Remodelling a nanobody interface on 7,8-dihydroneopterin aldolase

The target is 7,8-dihydroneopterin aldolase from Actinomycetota, an enzyme of folate biosynthesis, and the binder is a nanobody of 125 residues.

Target sequence: MNDRIVIAGLRELGVHGVLPEEQTRPQPFEVDVELTVDLAEPGESDALDDTVDYSAVSEAVSRVVKSEQYHLLERLASRIAEVCKSDPRVTAVTVTVRKLHPPVRAMVDHVAVRVER
Starting nanobody: QVQLVESGGGSVQAGGSLRLSCVASGDTDTILSMGWFRQAPGKEREGVAALTTFFGNKYYADSVKGRFTVSLDNAKNTVYLQMNSLKPEDTALYYCAAAVSSVEDKLDPSSYNYWGQGTQVTVSA

This is the structural model for those sequences.
């Protein structure tokens, strides 16, 4: 069984993109993270030290979006995955990054990239 | 780019203590792991202790568990290695290293991107 910790709808402003205006102005992103973690032990012990702290993960993801800068959503998503997997209890991660106001001509709600690592 | 500068090496008698420091500068926000490695003459470089910078997980070689402690001061971008109960076999050149990519084995030197110059630790019988 592959248990999951899910962080959904994490919103943060960041400076990511290839267009000149995207490289200087914050824009809104939304991130989903699904962490594959064995939750049997914390499910029995009720001890925070036995699990991956989703508050700490949320803060780490928010810091990447807010404080780092990348050209591609693929690179941003891959970077978020790298950060999440730096906790050895995370055996796999799925990251979705949405650009909520994408600079495209089509009328879309968002553009997104999803990576699995 | 990340630059690493070690300090705190020296000579001590067996049973003594030393504290190593490593100051990171440059693109330090991108660092995922920092570690201490050592190389004795004629031996391969080996992992001693490491920690992850986002979540604070700590790793130690079996040979140093209980004697060495790794810690991080995020405000100063400085990682420390407190070495207690030192033995002659701890004599080596000690290196600080940083990784900006995910590292499966935190004590594997091949996974680290940036290295300091090393500081010598010598433990006399």
């Amino acid at each position: 069984m592959n248990d999951r910790i899910v962080i959904a709808g994490l919103r943060e402003l960041g400076v990511h993109g290839v267009l000149p205006e995207e490289q200087t102005r914050p824009q809104p992103f939304e991130v989903d993270v699904e962490l594959t973690v064995d939750l049997a032990e914390p499910g029995e012990s009720d001890a925070l030290d036995d699990t991956v702290d989703y508050s700490a993960v949320s803060e780490a993801v928010s810091r990447v979006v807010k404080s780092e800068q990348y050209h591609l959503l693929e690179r941003l998503a891959s970077r978020i995955a790298e950060v999440c997997k730096s906790d050895p209890r995370v055996t796999a991660v799925t990251v979705t990054v949405r650009k909520l106001h994408p600079p495209v001509r089509a009328m879309v709600d968002h553009v997104a990239v999803r990576v699995e690592r | 780019q990340v630059q690493l500068v070690e300090s705190g090496g020296g000579s001590v008698q067996a049973g003594g203590s030393l504290r190593l420091s490593c100051v990171a500068s440059g693109d330090t926000d991108t660092i995922l792991s920092m570690g201490w490695f050592r190389q004795a003459p004629g031996k391969e470089r080996e992992g001693v202790a490491a920690l992850t910078t986002f979540f604070g997980n700590k790793y130690y070689a079996d040979s140093v568990k209980g004697r060495f402690t790794v810690s991080l001061d995020n405000a100063k971008n400085t990682v420390y290695l407190q070495m207690n109960s030192l033995k002659p076999e701890d004599t080596a050149l000690y290196y600080c290293a940083a990784a900006v990519s995910s590292v499966e084995d935190k004590l594997d030197p091949s996974s680290y991107n940036y290295w300091g110059q090393g500081t010598q630790v010598t433990v006399s019988a």

Residues are numbered sequentially along each chain, not by an antibody scheme. Structures and outcomes alike are computed, not measured: the effect of each edit is inferred from how a structure prediction model rates the interface.

The site on the target is mostly helical. A56, V57, A60, R63 and V64 line one side, R79, E82, V83 and S86 the other, with E68, Y70, D87 and P88 in nearby loops. In the starting nanobody, CDR2 supplies the greasy core: F54 lies against the target's A60, R63, V64 and V83, and F55 against A56, V57, A60, V83 and D87. L32 in CDR1 covers R79, E82 and V83, while the backbones of T30 (CDR1) and V100 (CDR3) hydrogen-bond to R79. Each mutant below is compared with the working design, the best so far.

1. The first mutant carries three CDR2 edits, F55N, N57D and Y59G. It ranks worse than the starting design, which stays the working design. F55 had filled the space between the target's A56, V57, A60 and V83, while N57 and Y59 only grazed the S86 to P88 edge. The model places none of the three new side chains reliably. A likely factor is that polar N55 suits a greasy patch poorly, though the edits are not separated.

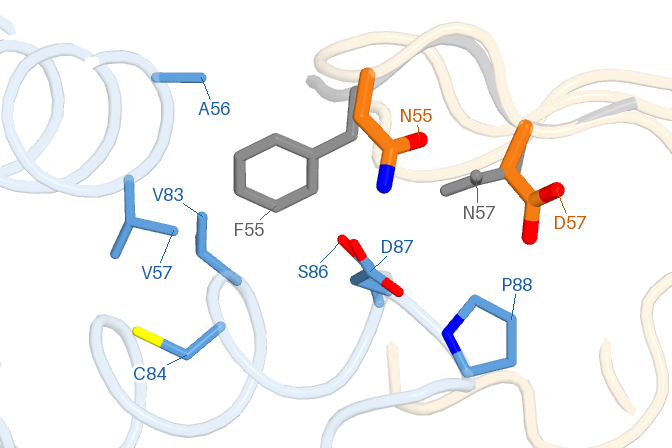
Close-up of F55N and N57D laid onto the starting design's pose, with old side chains in gray, new ones in orange and the target's A56, V57, V83, C84, S86, D87 and P88 in blue. Each close-up shows one of several predicted models, with close polar atoms joined by dashes; the discussion ignores those that don't recur across predictions.

2. The next mutant has one edit, S101G in CDR3. It is a better predicted binder and becomes the working design. S101 had only brushed the target's E82, and G101 makes no steady contact at all, so the contacts do not explain the gain. Glycine does give the loop more freedom, which may help its neighbours settle.

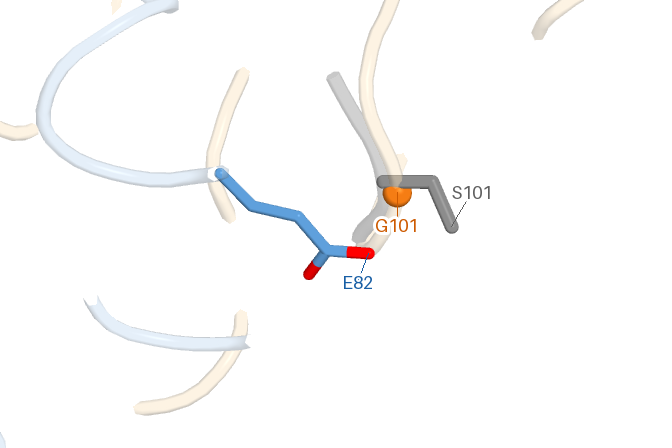
Close-up of S101G beside the target's E82.

3. T30V in CDR1 is joined with F55L in CDR2. The pair is predicted to boost binding, and both edits are carried forward. T30 had touched E68 and bonded to R79 through its backbone; V30 keeps no steady contact. L55 still covers V57, C84 and D87 but gives up A56, A60 and V83. Elsewhere, the binder's D29 gains a backbone bond to R79, and N57 and K106 gain hydrogen bonds to D87 and the backbone of S86, while V100 loses its bond to R79. The new polar contacts may outweigh the lost greasy ones, but credit cannot be divided between the edits.

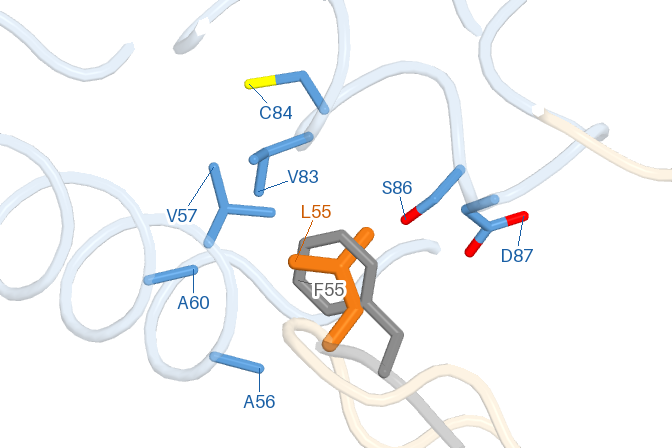
Close-up of F55L with the target's A56, V57, A60, V83, C84, S86 and D87.

4. K106R, in CDR3, is tested alone. This mutant ranks worse, so K106 stays. Both side chains hydrogen-bond to the backbone of the target's S86, and both are positively charged, so the listed contacts leave the drop unexplained. Arginine's bulkier head group may simply fit less well here.

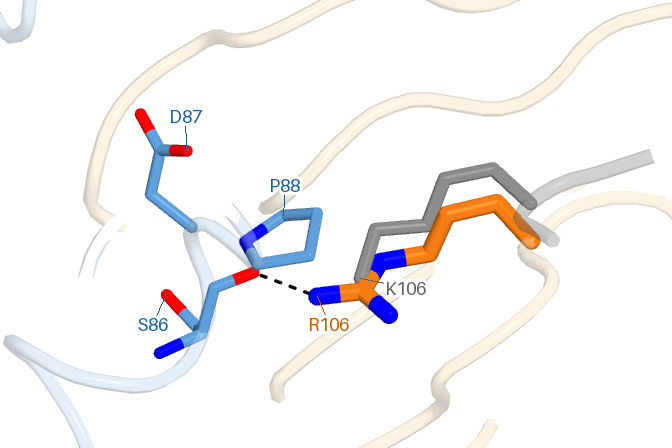
Close-up of K106R with the target's S86, D87 and P88.

5. Two CDR2 edits come together, F54W and Y59I. The combination is predicted to be severely damaging and is dropped. F54 had sat among the target's A60, R63, V64, R79 and V83, whereas Y59 only skimmed P88. Neither new side chain is placed with confidence. Since F54 was the buried one, tryptophan's extra size is the likelier problem, but I59 was never tried separately.

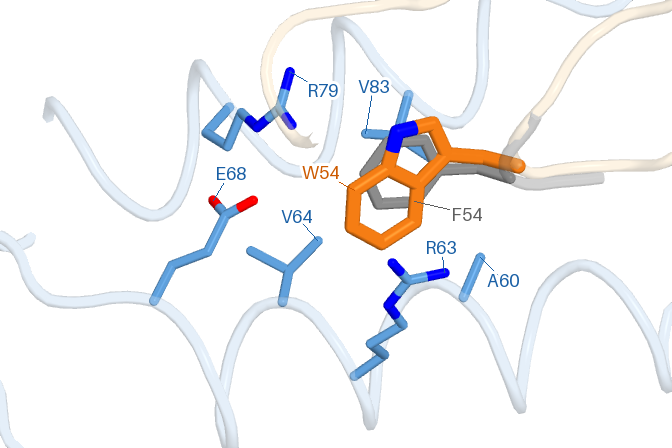
Close-up of F54W with the target's A60, R63, V64, E68, R79 and V83.

6. This mutant combines T52N and L55F in CDR2 with S102H in CDR3. It is predicted to bind better, and all three edits enter the working design. N52 now hydrogen-bonds to S86, at both its side chain and its backbone, where T52 had made only slight contact. F55 regains A56, A60 and V83 while keeping V57, C84 and D87. H102 trades a side-chain bond to the backbone of K85 for a backbone bond to E82, and also rests against E82 and S86. Bonds from N57 to D87 and from K106 to S86 disappear. The broader aromatic contact and the new amide bonds plausibly help, with no edit isolated.

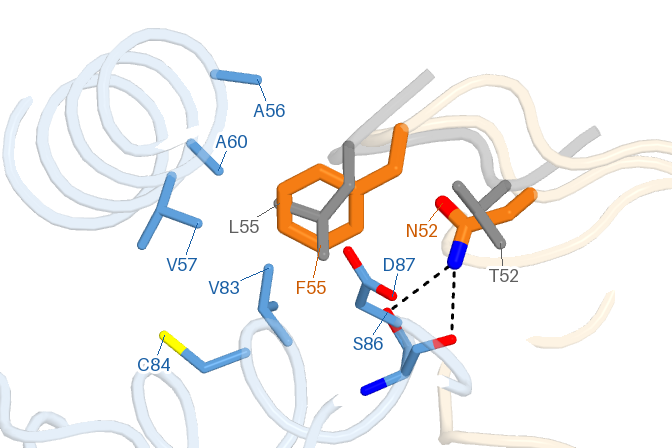
Close-up of L55F and T52N with the target's A56, V57, A60, V83, C84, S86 and D87.

7. D29N and V30I in CDR1 are paired with Y59H in CDR2. The mutant ranks level with the working design and is not adopted. N29 stays against the target's S67 but loses the backbone bond to R63. I30 keeps V30's contact with E68 and its backbone bond to R79, and position 59 has little to lose. Valine and isoleucine are both greasy and close in size, which fits the flat result.

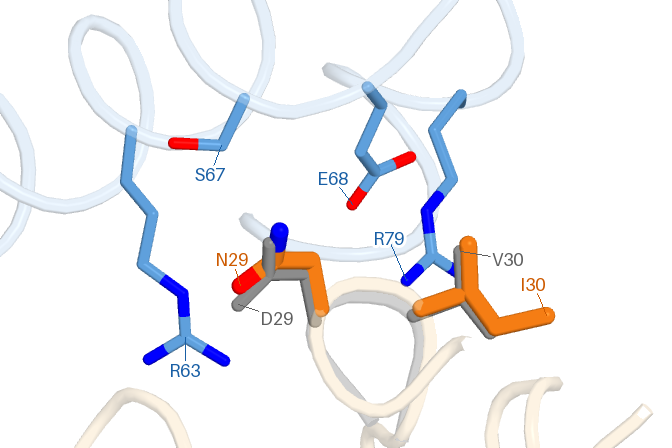
Close-up of D29N and V30I with the target's R63, S67, E68 and R79.

8. D29N returns, now with N57S in CDR2 and K106Y in CDR3. This set is predicted to be advantageous and is carried forward whole. N29 hydrogen-bonds through its side chain to the backbone of S67, replacing D29's backbone bond to R63. Y106 bonds to the backbone of S86, a contact K106 had lost, while S57 gives up only a light touch on P88. F55 no longer reaches C84 or D87, and H102 lets go of E82. The restored bond at position 106 may contribute, but the three edits arrive together.

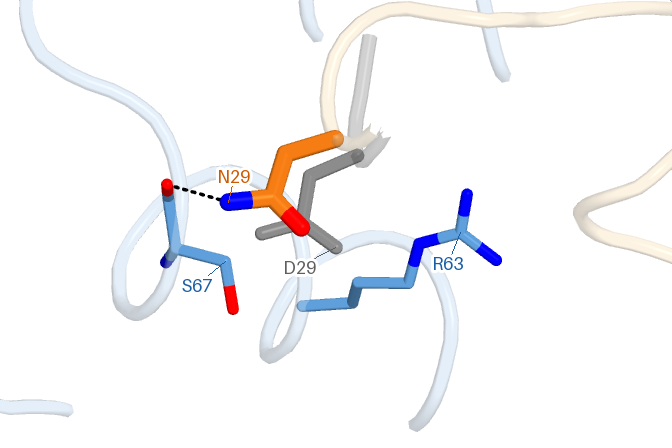
Close-up of D29N with the target's R63 and S67.

9. N29D and S33A in CDR1 are combined with S111G in CDR3. Predicted binding is about the same, and the working design stands. D29 loses N29's hydrogen bond to S67 and sits only loosely near R63, S67, E68 and R79. Positions 33 and 111 make no steady contact before or after. The bond from N29 therefore seems to be worth little by itself, unless another edit offsets its loss.

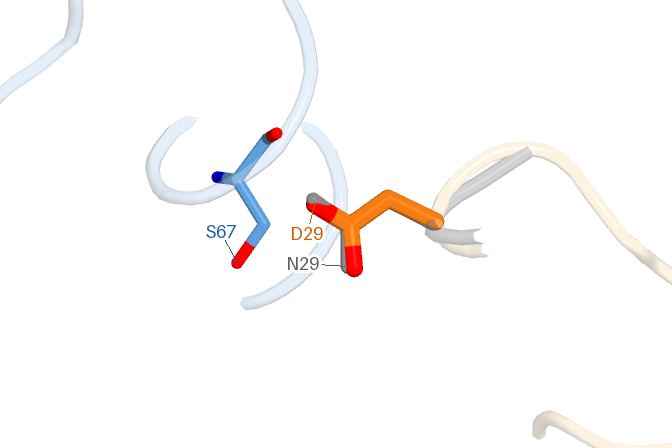
Close-up of N29D beside the target's S67.

10. V30H and I31D in CDR1 come with N52G in CDR2. The mutant ranks far worse and is discarded. V30 had lain against E68 with a backbone bond to R79, I31 had only grazed R63, and N52 had bonded to S86. None of the replacements is placed reliably. Glycine has no side chain with which to replace N52's bond, which may be part of the loss; the shares of H30 and D31 are unknown.

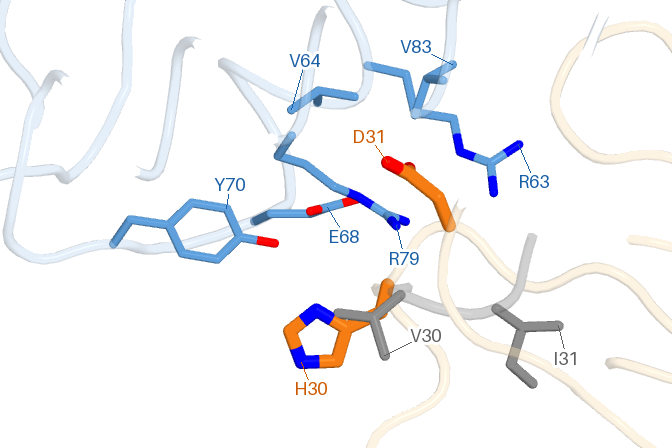
Close-up of V30H and I31D laid onto the working design's pose, with the target's R63, V64, E68, Y70, R79 and V83.

11. N29F in CDR1 is tried with V103M and E104R in CDR3. Predicted binding falls sharply, and the edits are rejected. N29 had bonded to the backbone of S67, whereas V103 and E104 touched nothing steadily; now all three positions are poorly defined. Phenylalanine is bulky and its side chain cannot make N29's hydrogen bond, a plausible cause, though E104R also reverses a charge.

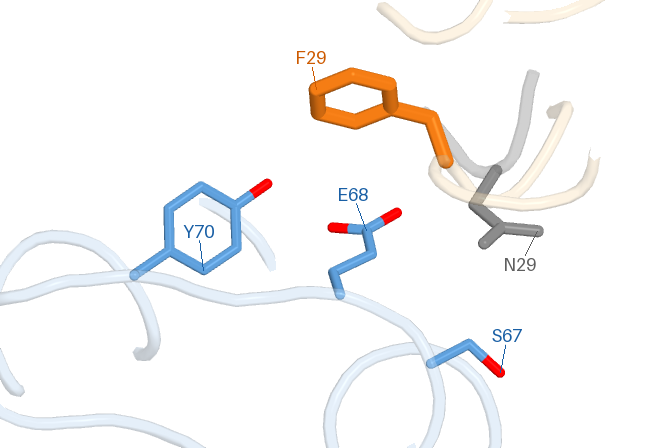
Close-up of N29F with the target's S67, E68 and Y70.

12. N29D is paired with E104D, a shortening of an acidic side chain in CDR3. The pair is predicted to be tolerated, with no real change, and the working design is kept. D29 still rests on S67 without N29's hydrogen bond, and position 104 stays clear of the target. Asparagine and aspartate are nearly the same size, which may be why the swap costs so little.

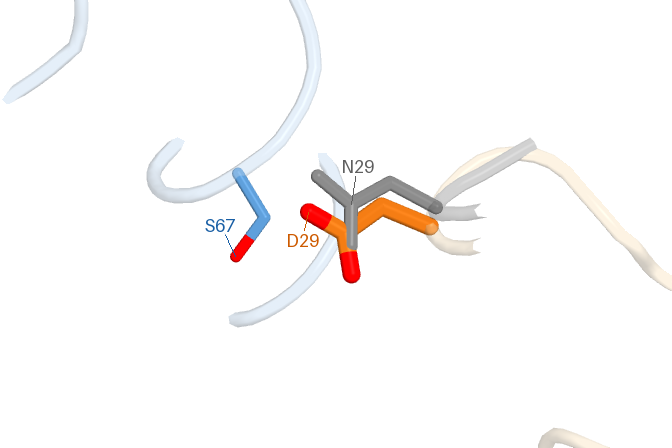
Close-up of N29D beside the target's S67.

13. K58T, in CDR2, stands alone. It makes no appreciable difference to the ranking and is not taken up. Neither K58 nor T58 has a steady contact with the target, so losing the positive charge seems to matter little here.

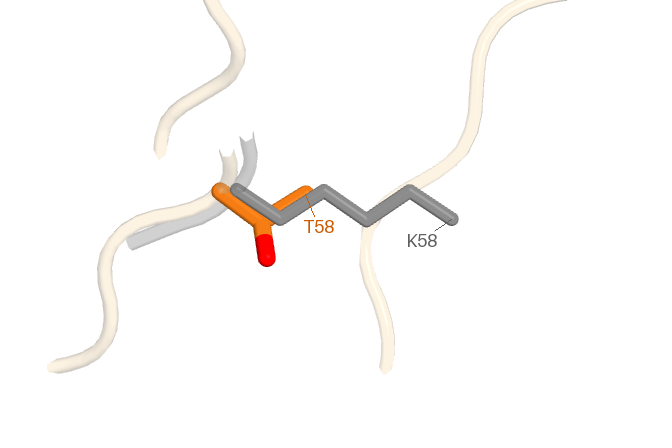
Close-up of K58T, with no target residue close enough to be drawn.

14. N29D and V30T in CDR1 are joined by Y106P in CDR3. This is a much poorer predicted binder, and the working design holds. T30 keeps V30's contact with E68 and its backbone bond to R79, and D29 stays loosely near R63, S67 and E68. P106, however, has no steady contact where Y106 had bonded to the backbone of S86. Proline lacks a side-chain hydrogen-bonding group and stiffens the loop, so it is the leading suspect, not a proven one.

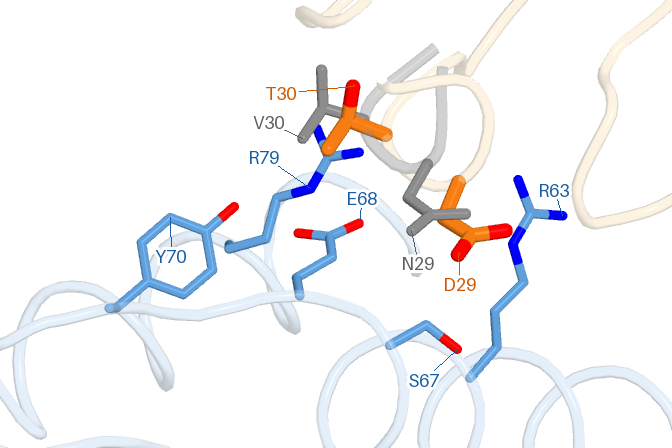
Close-up of N29D and V30T with the target's R63, S67, E68, Y70 and R79.

15. Two CDR3 edits, E104D and S111G, are made together. The mutant ranks about equal to the working design, which remains in place. Neither position makes a steady contact before or after, consistent with both lying outside the working interface.

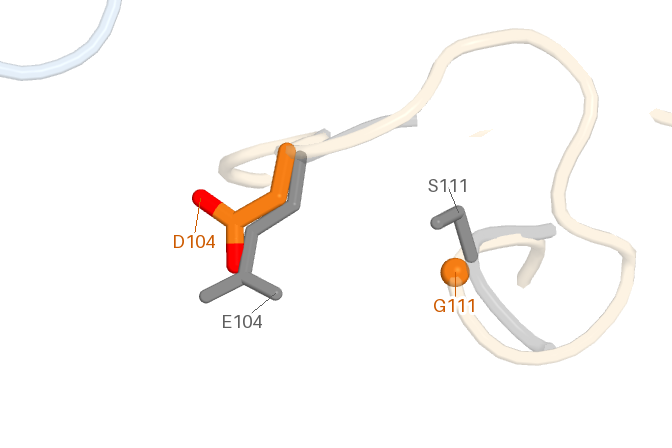
Close-up of E104D and S111G, with no target residue close enough to be drawn.

16. V30Q in CDR1, F55K in CDR2 and Y106V in CDR3 are combined. The mutant is predicted to bind far worse and goes no further. The edits replace V30's contact with E68, F55's cover over A56, V57, A60 and V83, and Y106's bond to the backbone of S86, and no new side chain is placed with confidence. A charged lysine is a poor match for the greasy patch under F55, but the other two edits may also do harm.

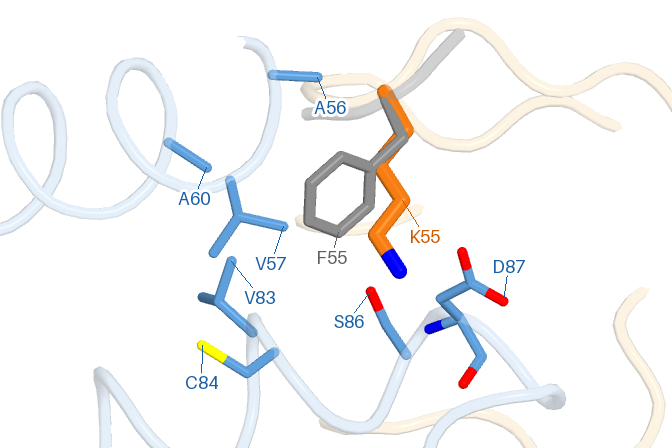
Close-up of F55K laid onto the working design's pose, with the target's A56, V57, A60, V83, C84, S86 and D87.

17. Both CDR2 phenylalanines change at once, F54R and F55Y. Predicted binding drops steeply, and both phenylalanines stay. F54 had covered A60, R63, V64 and V83, and F55 had covered A56, V57, A60 and V83; neither replacement settles into a reliable position. R54 would bring positive charge close to the target's R63, a likely source of repulsion. Y55 is the milder change, but its own effect cannot be read from this pair.

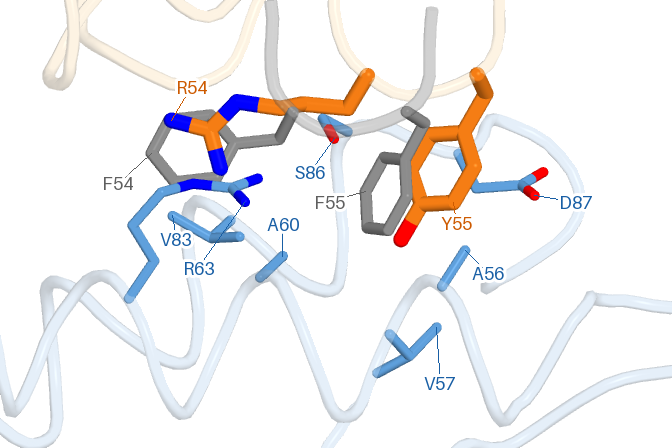
Close-up of F55Y and F54R with the target's A56, V57, A60, R63, V83, S86 and D87.

18. N29D, E104D and S111G are brought together. The result is again roughly level, and the working design is unchanged. D29 keeps its contact with S67 but not the hydrogen bond, positions 104 and 111 remain away from the target, and H102 regains contact with E82. That small gain may balance the lost bond.

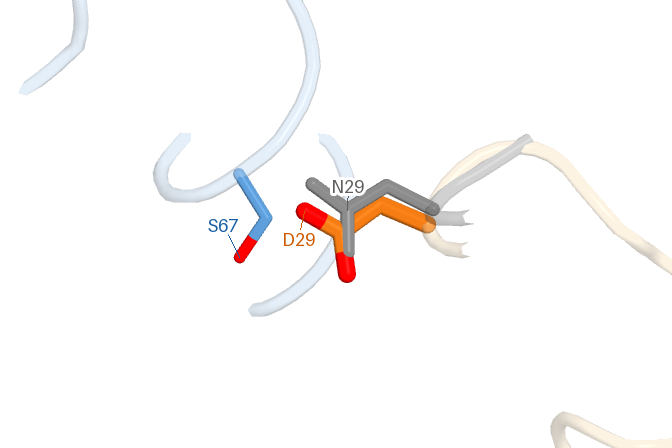
Close-up of N29D beside the target's S67.

The best design overall is therefore the mutant from paragraph 8, which ranks far better than the starting nanobody, with moderate confidence in its predicted interface.

Final nanobody: QVQLVESGGGSVQAGGSLRLSCVASGDTNVILSMGWFRQAPGKEREGVAALNTFFGSKYYADSVKGRFTVSLDNAKNTVYLQMNSLKPEDTALYYCAAAVGHVEDYLDPSSYNYWGQGTQVTVSA

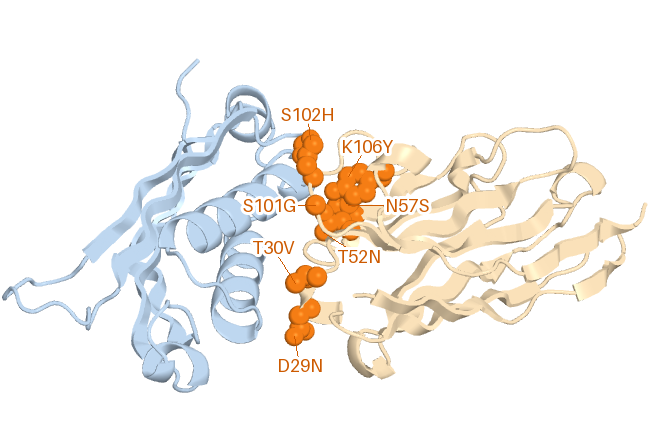
The whole final complex, with the target in pale blue, the nanobody in pale orange and the side chains that differ from the start as orange spheres.

What this target wants, as far as the predictions go, is a greasy CDR2 tip framed by hydrogen bonds. Positions 54 and 55 carry the core, against the target's A56, V57, A60, V64 and V83. The predictions favor phenylalanine at 54; tryptophan and arginine there both came with large losses. At 55 they favor a greasy side chain: phenylalanine is in the best design and leucine also appeared in an improved one, whereas asparagine, lysine and tyrosine all sat in losing combinations.

Around that core, N52 and Y106 both reach S86. Position 106 looks demanding: arginine alone ranked worse, and proline and valine featured in heavy losses. Position 30 suits a small or medium greasy side chain beside E68, with isoleucine tolerated alongside other edits; histidine and glutamine appeared only in failing sets. At 29, asparagine and aspartate seem interchangeable, but phenylalanine is best avoided. S101G is the one gain tied to a single edit, though its contacts do not say why. Positions 58, 104 and 111 accept mild changes with little effect, so they offer freedom more than affinity in these predictions. Most of these lessons rest on edits made together and would need single-edit tests to confirm.